The starting design is a nanobody that sits against a PaaI family thioesterase from Lactobacillaceae, with CDR2 along a target strand and CDR3 against neighbouring helices. All structures and binding changes here come from a computational model assessing predicted interfaces, not from measurement.

Target: MDLIKYLGIETIELTAQKVRLRLAVTPQVSQPAGLVHGGINCVLAETAASLGASYQLDKNQQAVGSQINTSHLCAVRQGWLWVQATPVRQGRRQEVWIARTYQKSPAETTSLSTVTLSIINST

Starting binder: QVQLQESGGGLVQPGGSLRLSCAASGSTISDNIVGWYRQAPGKQREPVAISLSSGRLTYAEPVKGRFTISRDNAQNKVYLQMNSLKPEDTAVYYCWLLGTSGYPASWGQGTQVTVSS

Backbone model:
């Protein structure tokens, strides 16, 4: 069982320009005080950006995360936690994506991430 | 190591039907993103039908209402039912699987579909 399946992360939208995922808030994603662990924001952001960067790559290429920076803006306690990722740059050797977590809409952001991916050839 | 093998391509008249099949090995298709891409002569490879891990299905606009993607998780297979085929559907069709982050997508070898009178 990989981490994405373990956390119950679902892919709701996948294009080269936009990725949306969600998970249900359960004890598996909560810290001891009952709030969603901040690291979950990072997992959602990394996964969304990685899927978007990988979506239309050739079979001899792969996207590998190289950096993530996350600001945790609002606490999350229950319900659904969503992420939306959109690209800032999709270069030949590097992509940069912005990812926002939210519960109601992306404009009501609960965390903000930048994710850098290296595009490597699989020779 | 994931391997994908397509079958079911061939020559068909306009208005006809074909069912493509993709057998997966080395990984299960359940909970993964799977689908079909195609590449016509002189064109870039494009998505045709994608089954997301949520169960949501997406289709390219030219094939909506004519093509249906489905899965058989027990047999680890993905299908593409193609109805009302048109000459512009002529292409090599590829089965495709995108796993979790950090892994490259897996592609089949392709199966030729030719729609011609």
């Amino acid at each position: 069982m990989d981490l994405i399946k373990y956390l119950g992360i679902e892919t709701i939208e996948l294009t080269a320009q936009k990725v949306r995922l969600r998970l249900a808030v359960t004890p598996q994603v909560s810290q001891p005080a009952g709030l969603v662990h901040g690291g979950i924001n990072c997992v959602l952001a990394e996964t969304a950006a990685s899927l978007g960067a990988s979506y239309q790559l050739d079979k001899n290429q792969q996207a590998v995360g190289s950096q993530i920076n996350t600001s945790h803006l609002c606490a999350v306690r229950q319900g659904w936690l969503w992420v939306q990722a959109t690209p800032v740059r999709q270069g030949r050797r590097q992509e940069v994506w912005i990812a926002r977590t939210y519960q109601k809409s992306p404009a009501e952001t609960t965390s903000l991430s930048t994710v850098t991916l290296s595009i490597i050839n699989s020779t | 190591q994931v391997q994908l093998q397509e079958s079911g391509g061939g020559l068909v008249q306009p208005g006809g039907s074909l069912r493509l099949s993709c057998a997966a090995s080395g990984s299960t298709i359940s909970d993964n993103i799977v689908g079909w891409y195609r590449q016509a002569p002189g064109k870039q490879r494009e998505p045709v039908a994608i089954s997301l891990s949520s169960g949501r299905l997406t289709y390219a606009e030219p094939v909506k209402g004519r093509f249906t993607i489905s899965r058989d998780n027990a047999q680890n297979k993905v299908y593409l039912q193609m109805n009302s085929l048109k000459p512009e559907d002529t292409a090599v069709y590829y089965c495709w699987l995108l796993g979790t982050s950090g892994y490259p997508a897996s592609w089949g070898q392709g199966t030729q579909v030719t729609v011609s009178s």

Residues are numbered sequentially along each chain, not by an antibody scheme. Binder CDR2 meets target T11 to L14, while CDR3 reaches target D2, I4, L51, S54, Y55 and Q62. In CDR1, binder D31 forms a salt bridge with target K5.

## Variant 1

Binder I33 in CDR1 rests on target T11 and L14, and P104 in CDR3 on target Q62. How does I33->A/P104->L alter the interaction?

The predicted interaction is greatly diminished, and no reliable pose emerges. Alanine may leave a gap against the strand, but the two substitutions cannot be judged separately.

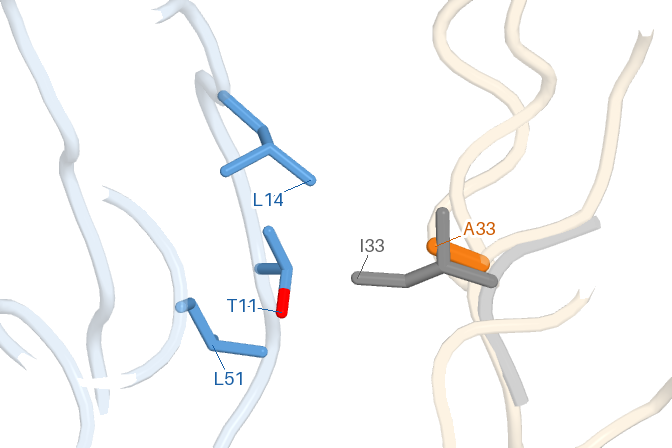
I33->A beside target T11, L14 and L51, with the old side chain gray, the new one orange and target residues blue. Here and below, any dashes link polar atoms that lie close in one sampled model; the text counts only contacts that most of the models share.

## Variant 2

Binder L52 in CDR2 lies against target T11, E13 and L14. Will L52->T bind worse?

Yes, it is predicted to bind worse, with its placement uncertain. Threonine is shorter and more polar, and probably covers the strand less well.

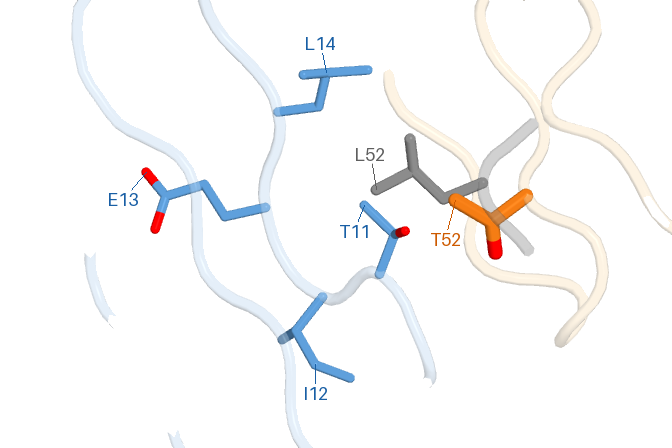
L52->T laid onto the earlier design's pose, with target T11 to L14.

## Variant 3

In CDR3, binder T100 touches target D2 and I4, and P104 touches target Q62. What would you expect from T100->V/P104->R?

Expect stronger binding. V100 packs against target I4, R104 hydrogen-bonds to target Q62, and binder Y103 gains packing and a hydrogen bond with target T47. Valine plausibly suits its nonpolar neighbour and arginine its polar one, though either could explain the gain. This becomes the best design so far.

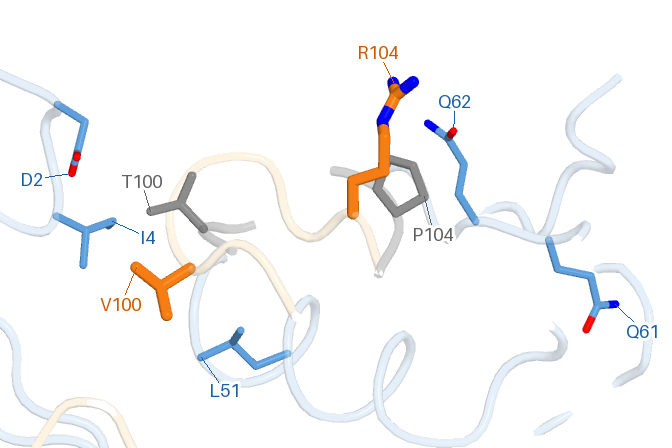
T100->V/P104->R with target D2, I4, L51, Q61 and Q62.

## Variant 4

In CDR2, binder I50 rests on target Y55, and L52 on target T11 and L14. What happens with I50->D/L52->A?

Predicted binding deteriorates sharply, leaving no dependable pose. A charge against the aromatic ring and a smaller side chain over the strand could each be costly.

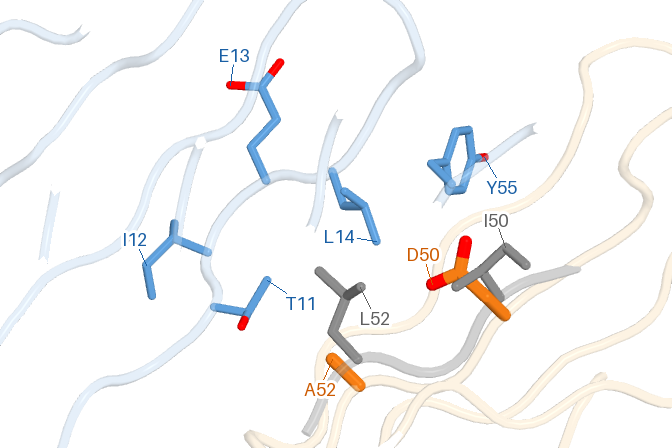
I50->D/L52->A laid onto the earlier design's pose, with target T11 to L14 and Y55.

## Variant 5

In CDR3, binder S101 hydrogen-bonds to target D2, and R104 to target Q62. How does S101->L/R104->S change the interaction?

The modelled interaction is much weaker, and the binder finds no convincing position. Leucine cannot make the side-chain hydrogen bond and serine lacks arginine's reach, so either may be responsible.

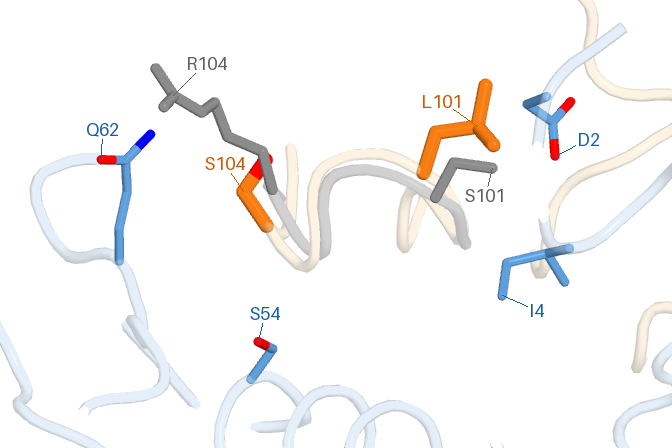
S101->L/R104->S with target D2, I4, S54 and Q62.

## Variant 6

Binder A105 in CDR3 has no consistent contact with the target. Will A105->L bind worse?

No, it is predicted to bind better. L105 reaches target L57, and the backbone of binder G102 hydrogen-bonds to target S54, although binder Y103 leaves target T47. The larger side chain probably fills unused nonpolar space. L105 joins V100 and R104 in the best design so far.

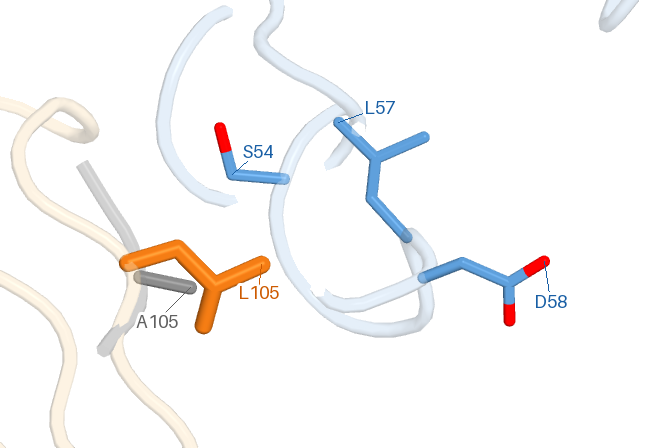
A105->L with target S54, L57 and D58.

## Variant 7

Binder S54 in CDR2 hydrogen-bonds to the backbone of target T11. What would you expect from S54->R?

Expect roughly unchanged binding. Binder R54 and R56 both form salt bridges with target E10, but these may only offset the lost hydrogen bond and binder R56's approach to the like-charged target R22. Serine stays.

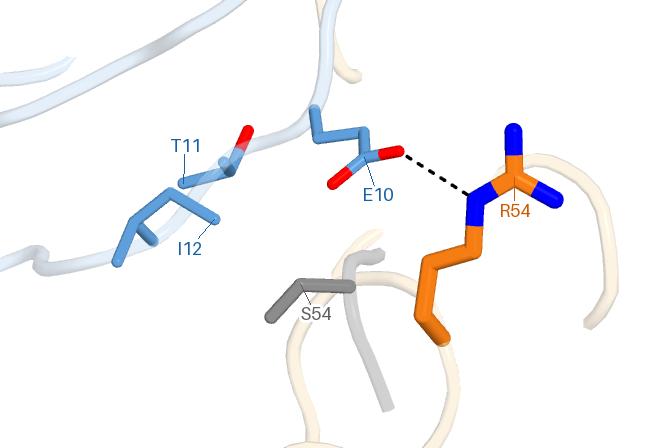
Binder S54->R with target E10, T11 and I12.

## Variant 8

Binder L52 covers target T11, E13 and L14, while binder S54 bonds to the T11 backbone. What happens with L52->R/S54->E?

Computed binding falls steeply, with no trustworthy pose. Arginine may fit leucine's site poorly, and glutamate may repel target E10.

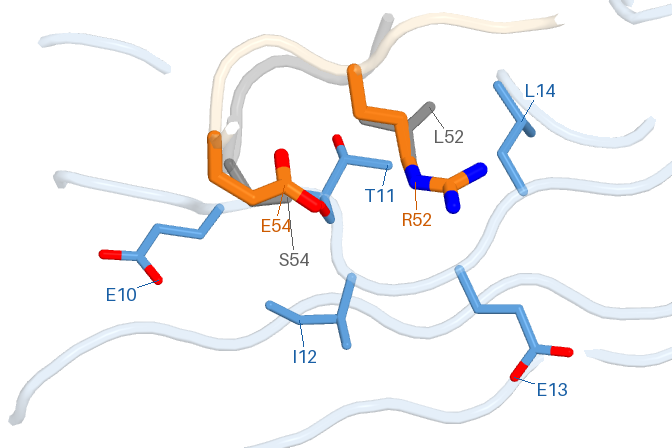
Binder L52->R/S54->E with target E10 to L14.

## Variant 9

Binder W96 in CDR3 packs against target Y55. How does W96->M affect the interaction?

The predicted interaction is greatly diminished. M96 makes no lasting contact, and although binder S101 and Y103 gain contacts, binder L98, V100 and G102 lose theirs with target I4 or S54. The broad tryptophan ring probably both covers the tyrosine and positions the loop.

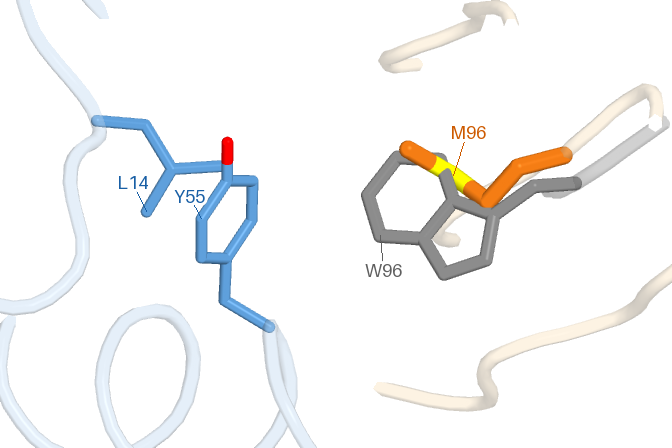
W96->M with target L14 and Y55.

## Variant 10

Binder S54 bonds to the target T11 backbone, and binder S101 only grazes target I4, T47, S50 and L51. Will S54->G/S101->N bind worse?

No, about equally in the prediction. G54 has no regular contact, and N101 still only skims the surface, suggesting that neither serine side chain is essential here. The pair is not kept.

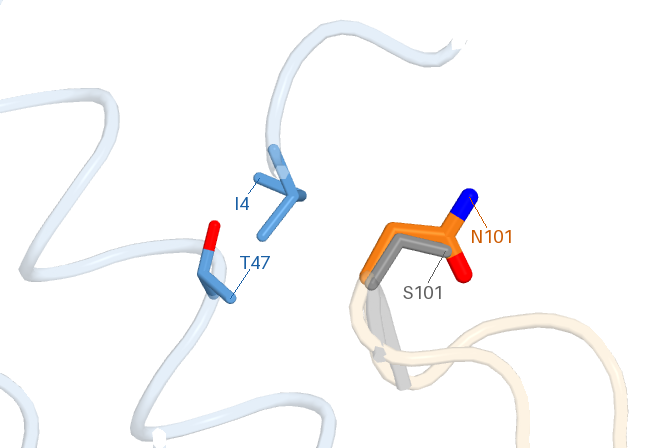
S101->N with target I4 and T47.

## Variant 11

Binder L52 lies on target T11, E13 and L14, and binder L105 on target L57. What would you expect from L52->P/L105->Y?

Expect much weaker binding, with no well-defined pose. Proline could distort CDR2, or tyrosine could crowd the site near target L57.

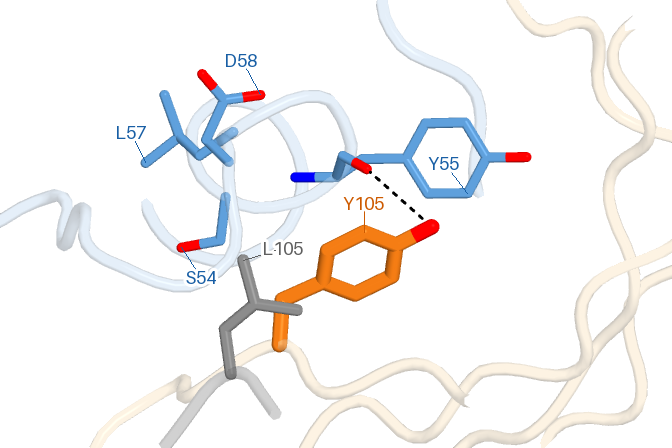
L105->Y with target S54, Y55, L57 and D58.

## Variant 12

Again binder L52 spans target T11, E13 and L14, and binder S54 bonds to the T11 backbone. What happens with L52->I/S54->Y?

Predicted binding deteriorates. I52 touches target T11 and I12 instead, and Y54 leans on target E10 without the hydrogen bond. Leucine's shape may matter beyond its hydrophobicity, though tyrosine could also be the cause.

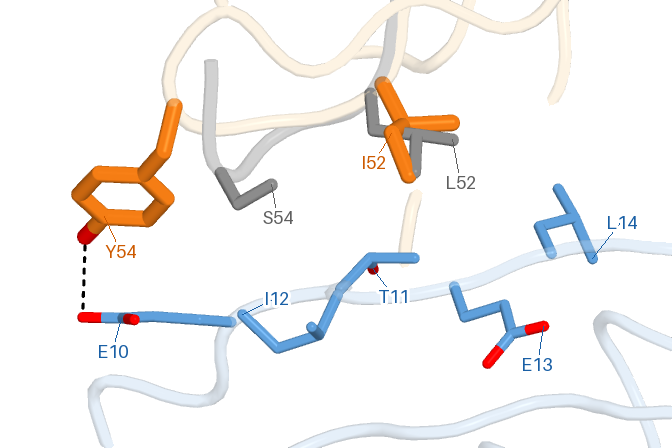
Binder L52->I/S54->Y with target E10 to L14.

## Variant 13

Binder L52 packs along target T11, E13 and L14. How does L52->D alter the interaction?

The computed interaction is far weaker, and the pose is unresolved. Aspartate probably sacrifices nonpolar packing while bringing a negative charge near target E13.

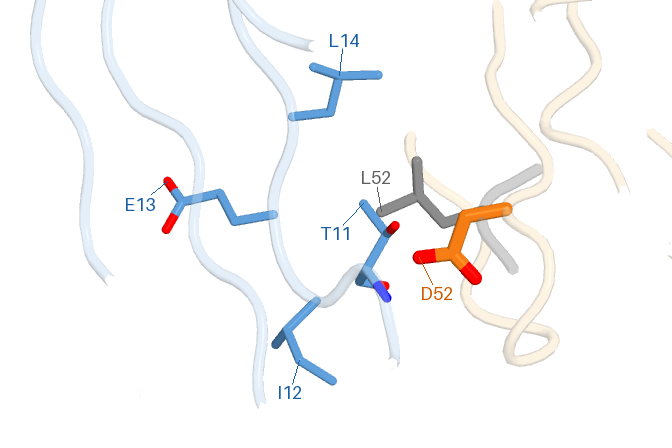
L52->D laid onto the earlier design's pose, with target T11 to L14.

## Variant 14

Binder S54 donates a hydrogen bond to the target T11 backbone. Will S54->D bind worse?

Yes, it is predicted to. D54 sits near target E10, and binder L105 loses target L57. Since arginine and glycine variants were tolerated, charge repulsion is a likelier cause than the missing hydrogen bond.

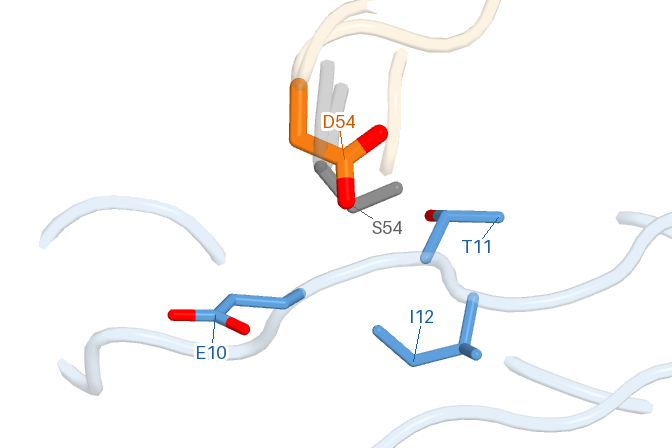
Binder S54->D with target E10, T11 and I12.

## Variant 15

Binder L98 in CDR3 rests on target L51 and S54, in a helix. What would you expect from L98->I?

Expect weaker binding. I98 shifts to target Y55, while binder V100, G102 and L105 lose contacts. Branching next to the backbone probably displaces the loop, and new hydrogen bonds from binder framework R45 do not appear to compensate.

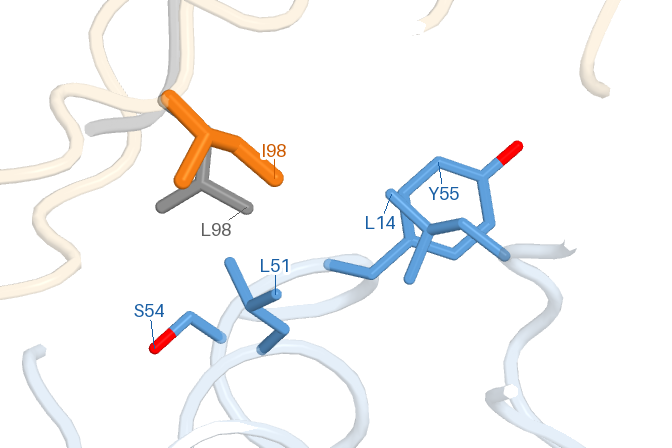
L98->I with target L14, L51, S54 and Y55.

## Variant 16

Binder L98 touches target L51 and S54, while binder Y103 brushes target E46, S50 and Q62 to G65. What happens with L98->P/Y103->L?

Modelled binding drops sharply. P98 retains only target L51, L103 scarcely reaches target Q62, and binder G102 and L105 lose contacts. Proline may reshape the loop, but removing the aromatic ring could also contribute.

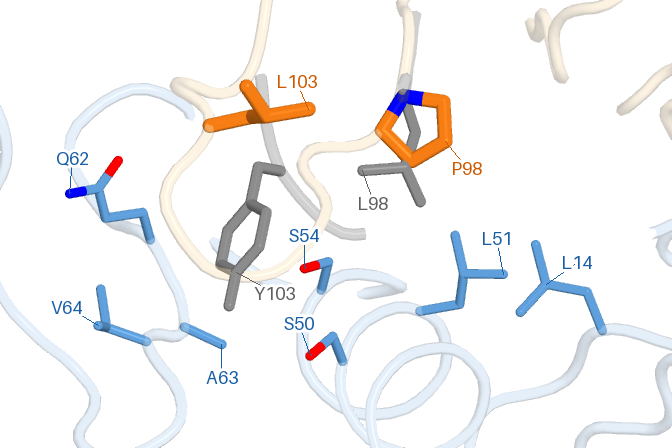
L98->P/Y103->L with target L14, S50, L51, S54 and Q62 to V64.

## Variant 17

Binder S53 in CDR2 hydrogen-bonds to target T11, and G99 in CDR3 lightly touches target L51. How does S53->T/G99->S change the interaction?

The predicted interaction is greatly enhanced. T53 bonds with both the side chain and backbone of target T11, and binder S54 adds a backbone-to-backbone bond there. S99 still only grazes target L51, while binder L98 moves from target S54 to Y55.

Threonine favors extended backbones and may align CDR2 with the strand, while serine may steady CDR3. Neither is tested alone, and both enter the best design so far.

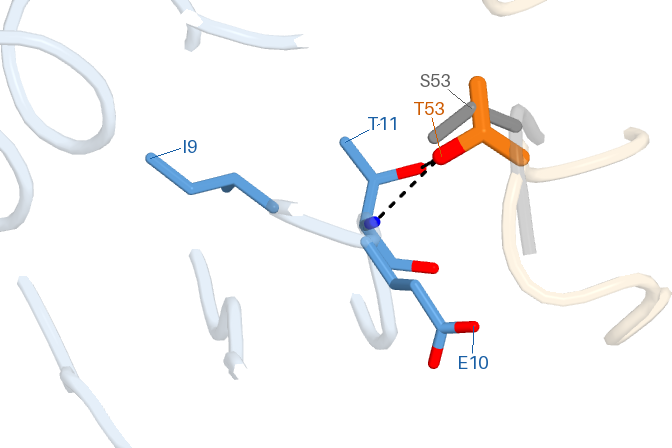
S53->T with target I9, E10 and T11.

## Variant 18

Binder Y103 now packs against target T47, S50 and L51, hydrogen-bonds to T47, and bonds through its backbone to target S54. Will Y103->F bind worse?

No, predicted binding is about equal. F103 keeps the packing and backbone bond but loses the bond to target T47, suggesting that the ring matters more than the hydroxyl. Tyrosine stays.

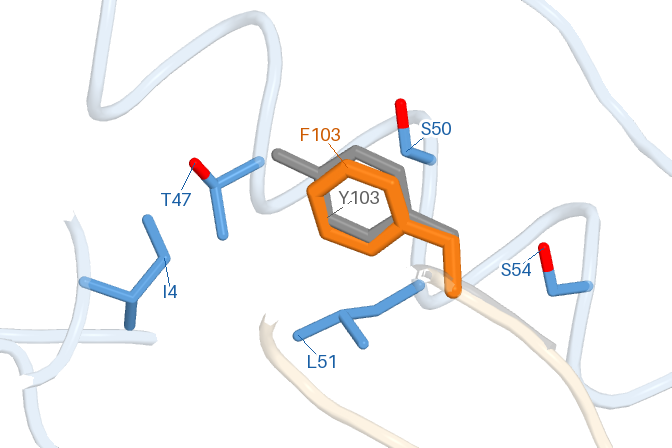
Y103->F with target I4, T47, S50, L51 and S54.

## Variant 19

Binder L98 rests on target L51 and Y55, while binder R104 touches target Q62 and hydrogen-bonds to target S122. What would you expect from L98->G/R104->A?

Expect far weaker binding, without a credible pose. Both substitutions remove contacting side chains, and glycine may also loosen CDR3, so the loss cannot be assigned to just one.

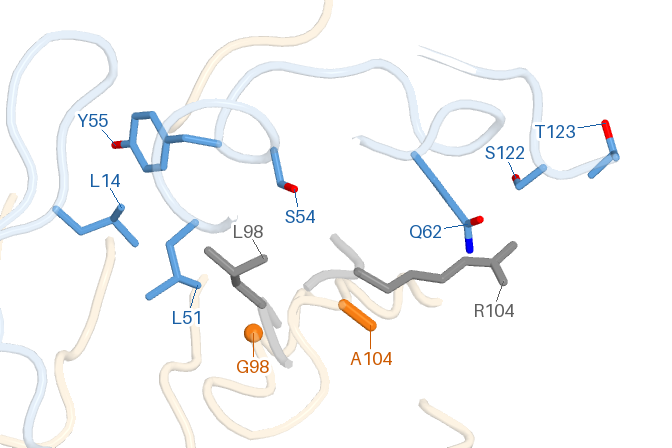
L98->G/R104->A with target L14, L51, S54, Y55, Q62, S122 and T123.

## What the predictions favor

The best design overall is variant 17, carrying S53->T/G99->S/T100->V/P104->R/A105->L. It is predicted to bind far better than the start, with a confidently modelled interface.

Final binder: QVQLQESGGGLVQPGGSLRLSCAASGSTISDNIVGWYRQAPGKQREPVAISLTSGRLTYAEPVKGRFTISRDNAQNKVYLQMNSLKPEDTAVYYCWLLSVSGYRLSWGQGTQVTVSS

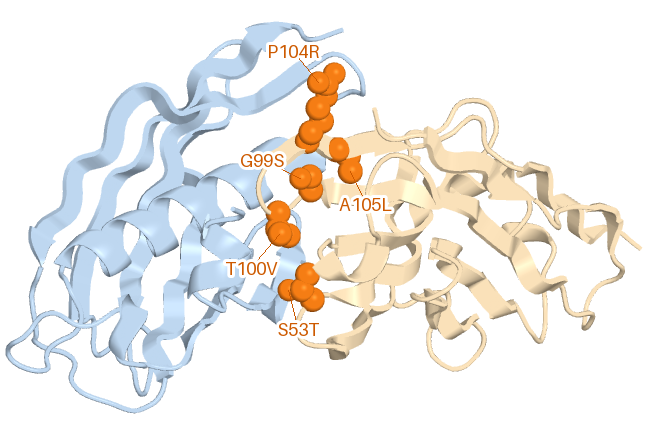
The final complex, with the target pale blue, the binder pale orange and side chains that differ from the start as orange spheres.

Along the target strand, the predictions favor nonpolar cover from binder I33 and L52, with hydrogen bonds from binder T53 and S54 to target T11. Every variant replacing L52 does worse. Binder position 54 is more tolerant, but an acidic side chain near target E10 is best avoided.

Around target L51 and Y55, they favor well-fitted hydrophobic side chains: tryptophan at binder 96, leucine at 98 and 105, and an aromatic ring at 103. Even the modest changes W96->M and L98->I weaken predicted binding.

The favored design also keeps binder I50 against target Y55, V100 against target L51, and a long, polar R104 reaching target Q62 and S122, though these and I33 are tested only in pairs. Overall, the predictions argue against shrinking the main packing residues or replacing them with charges or proline.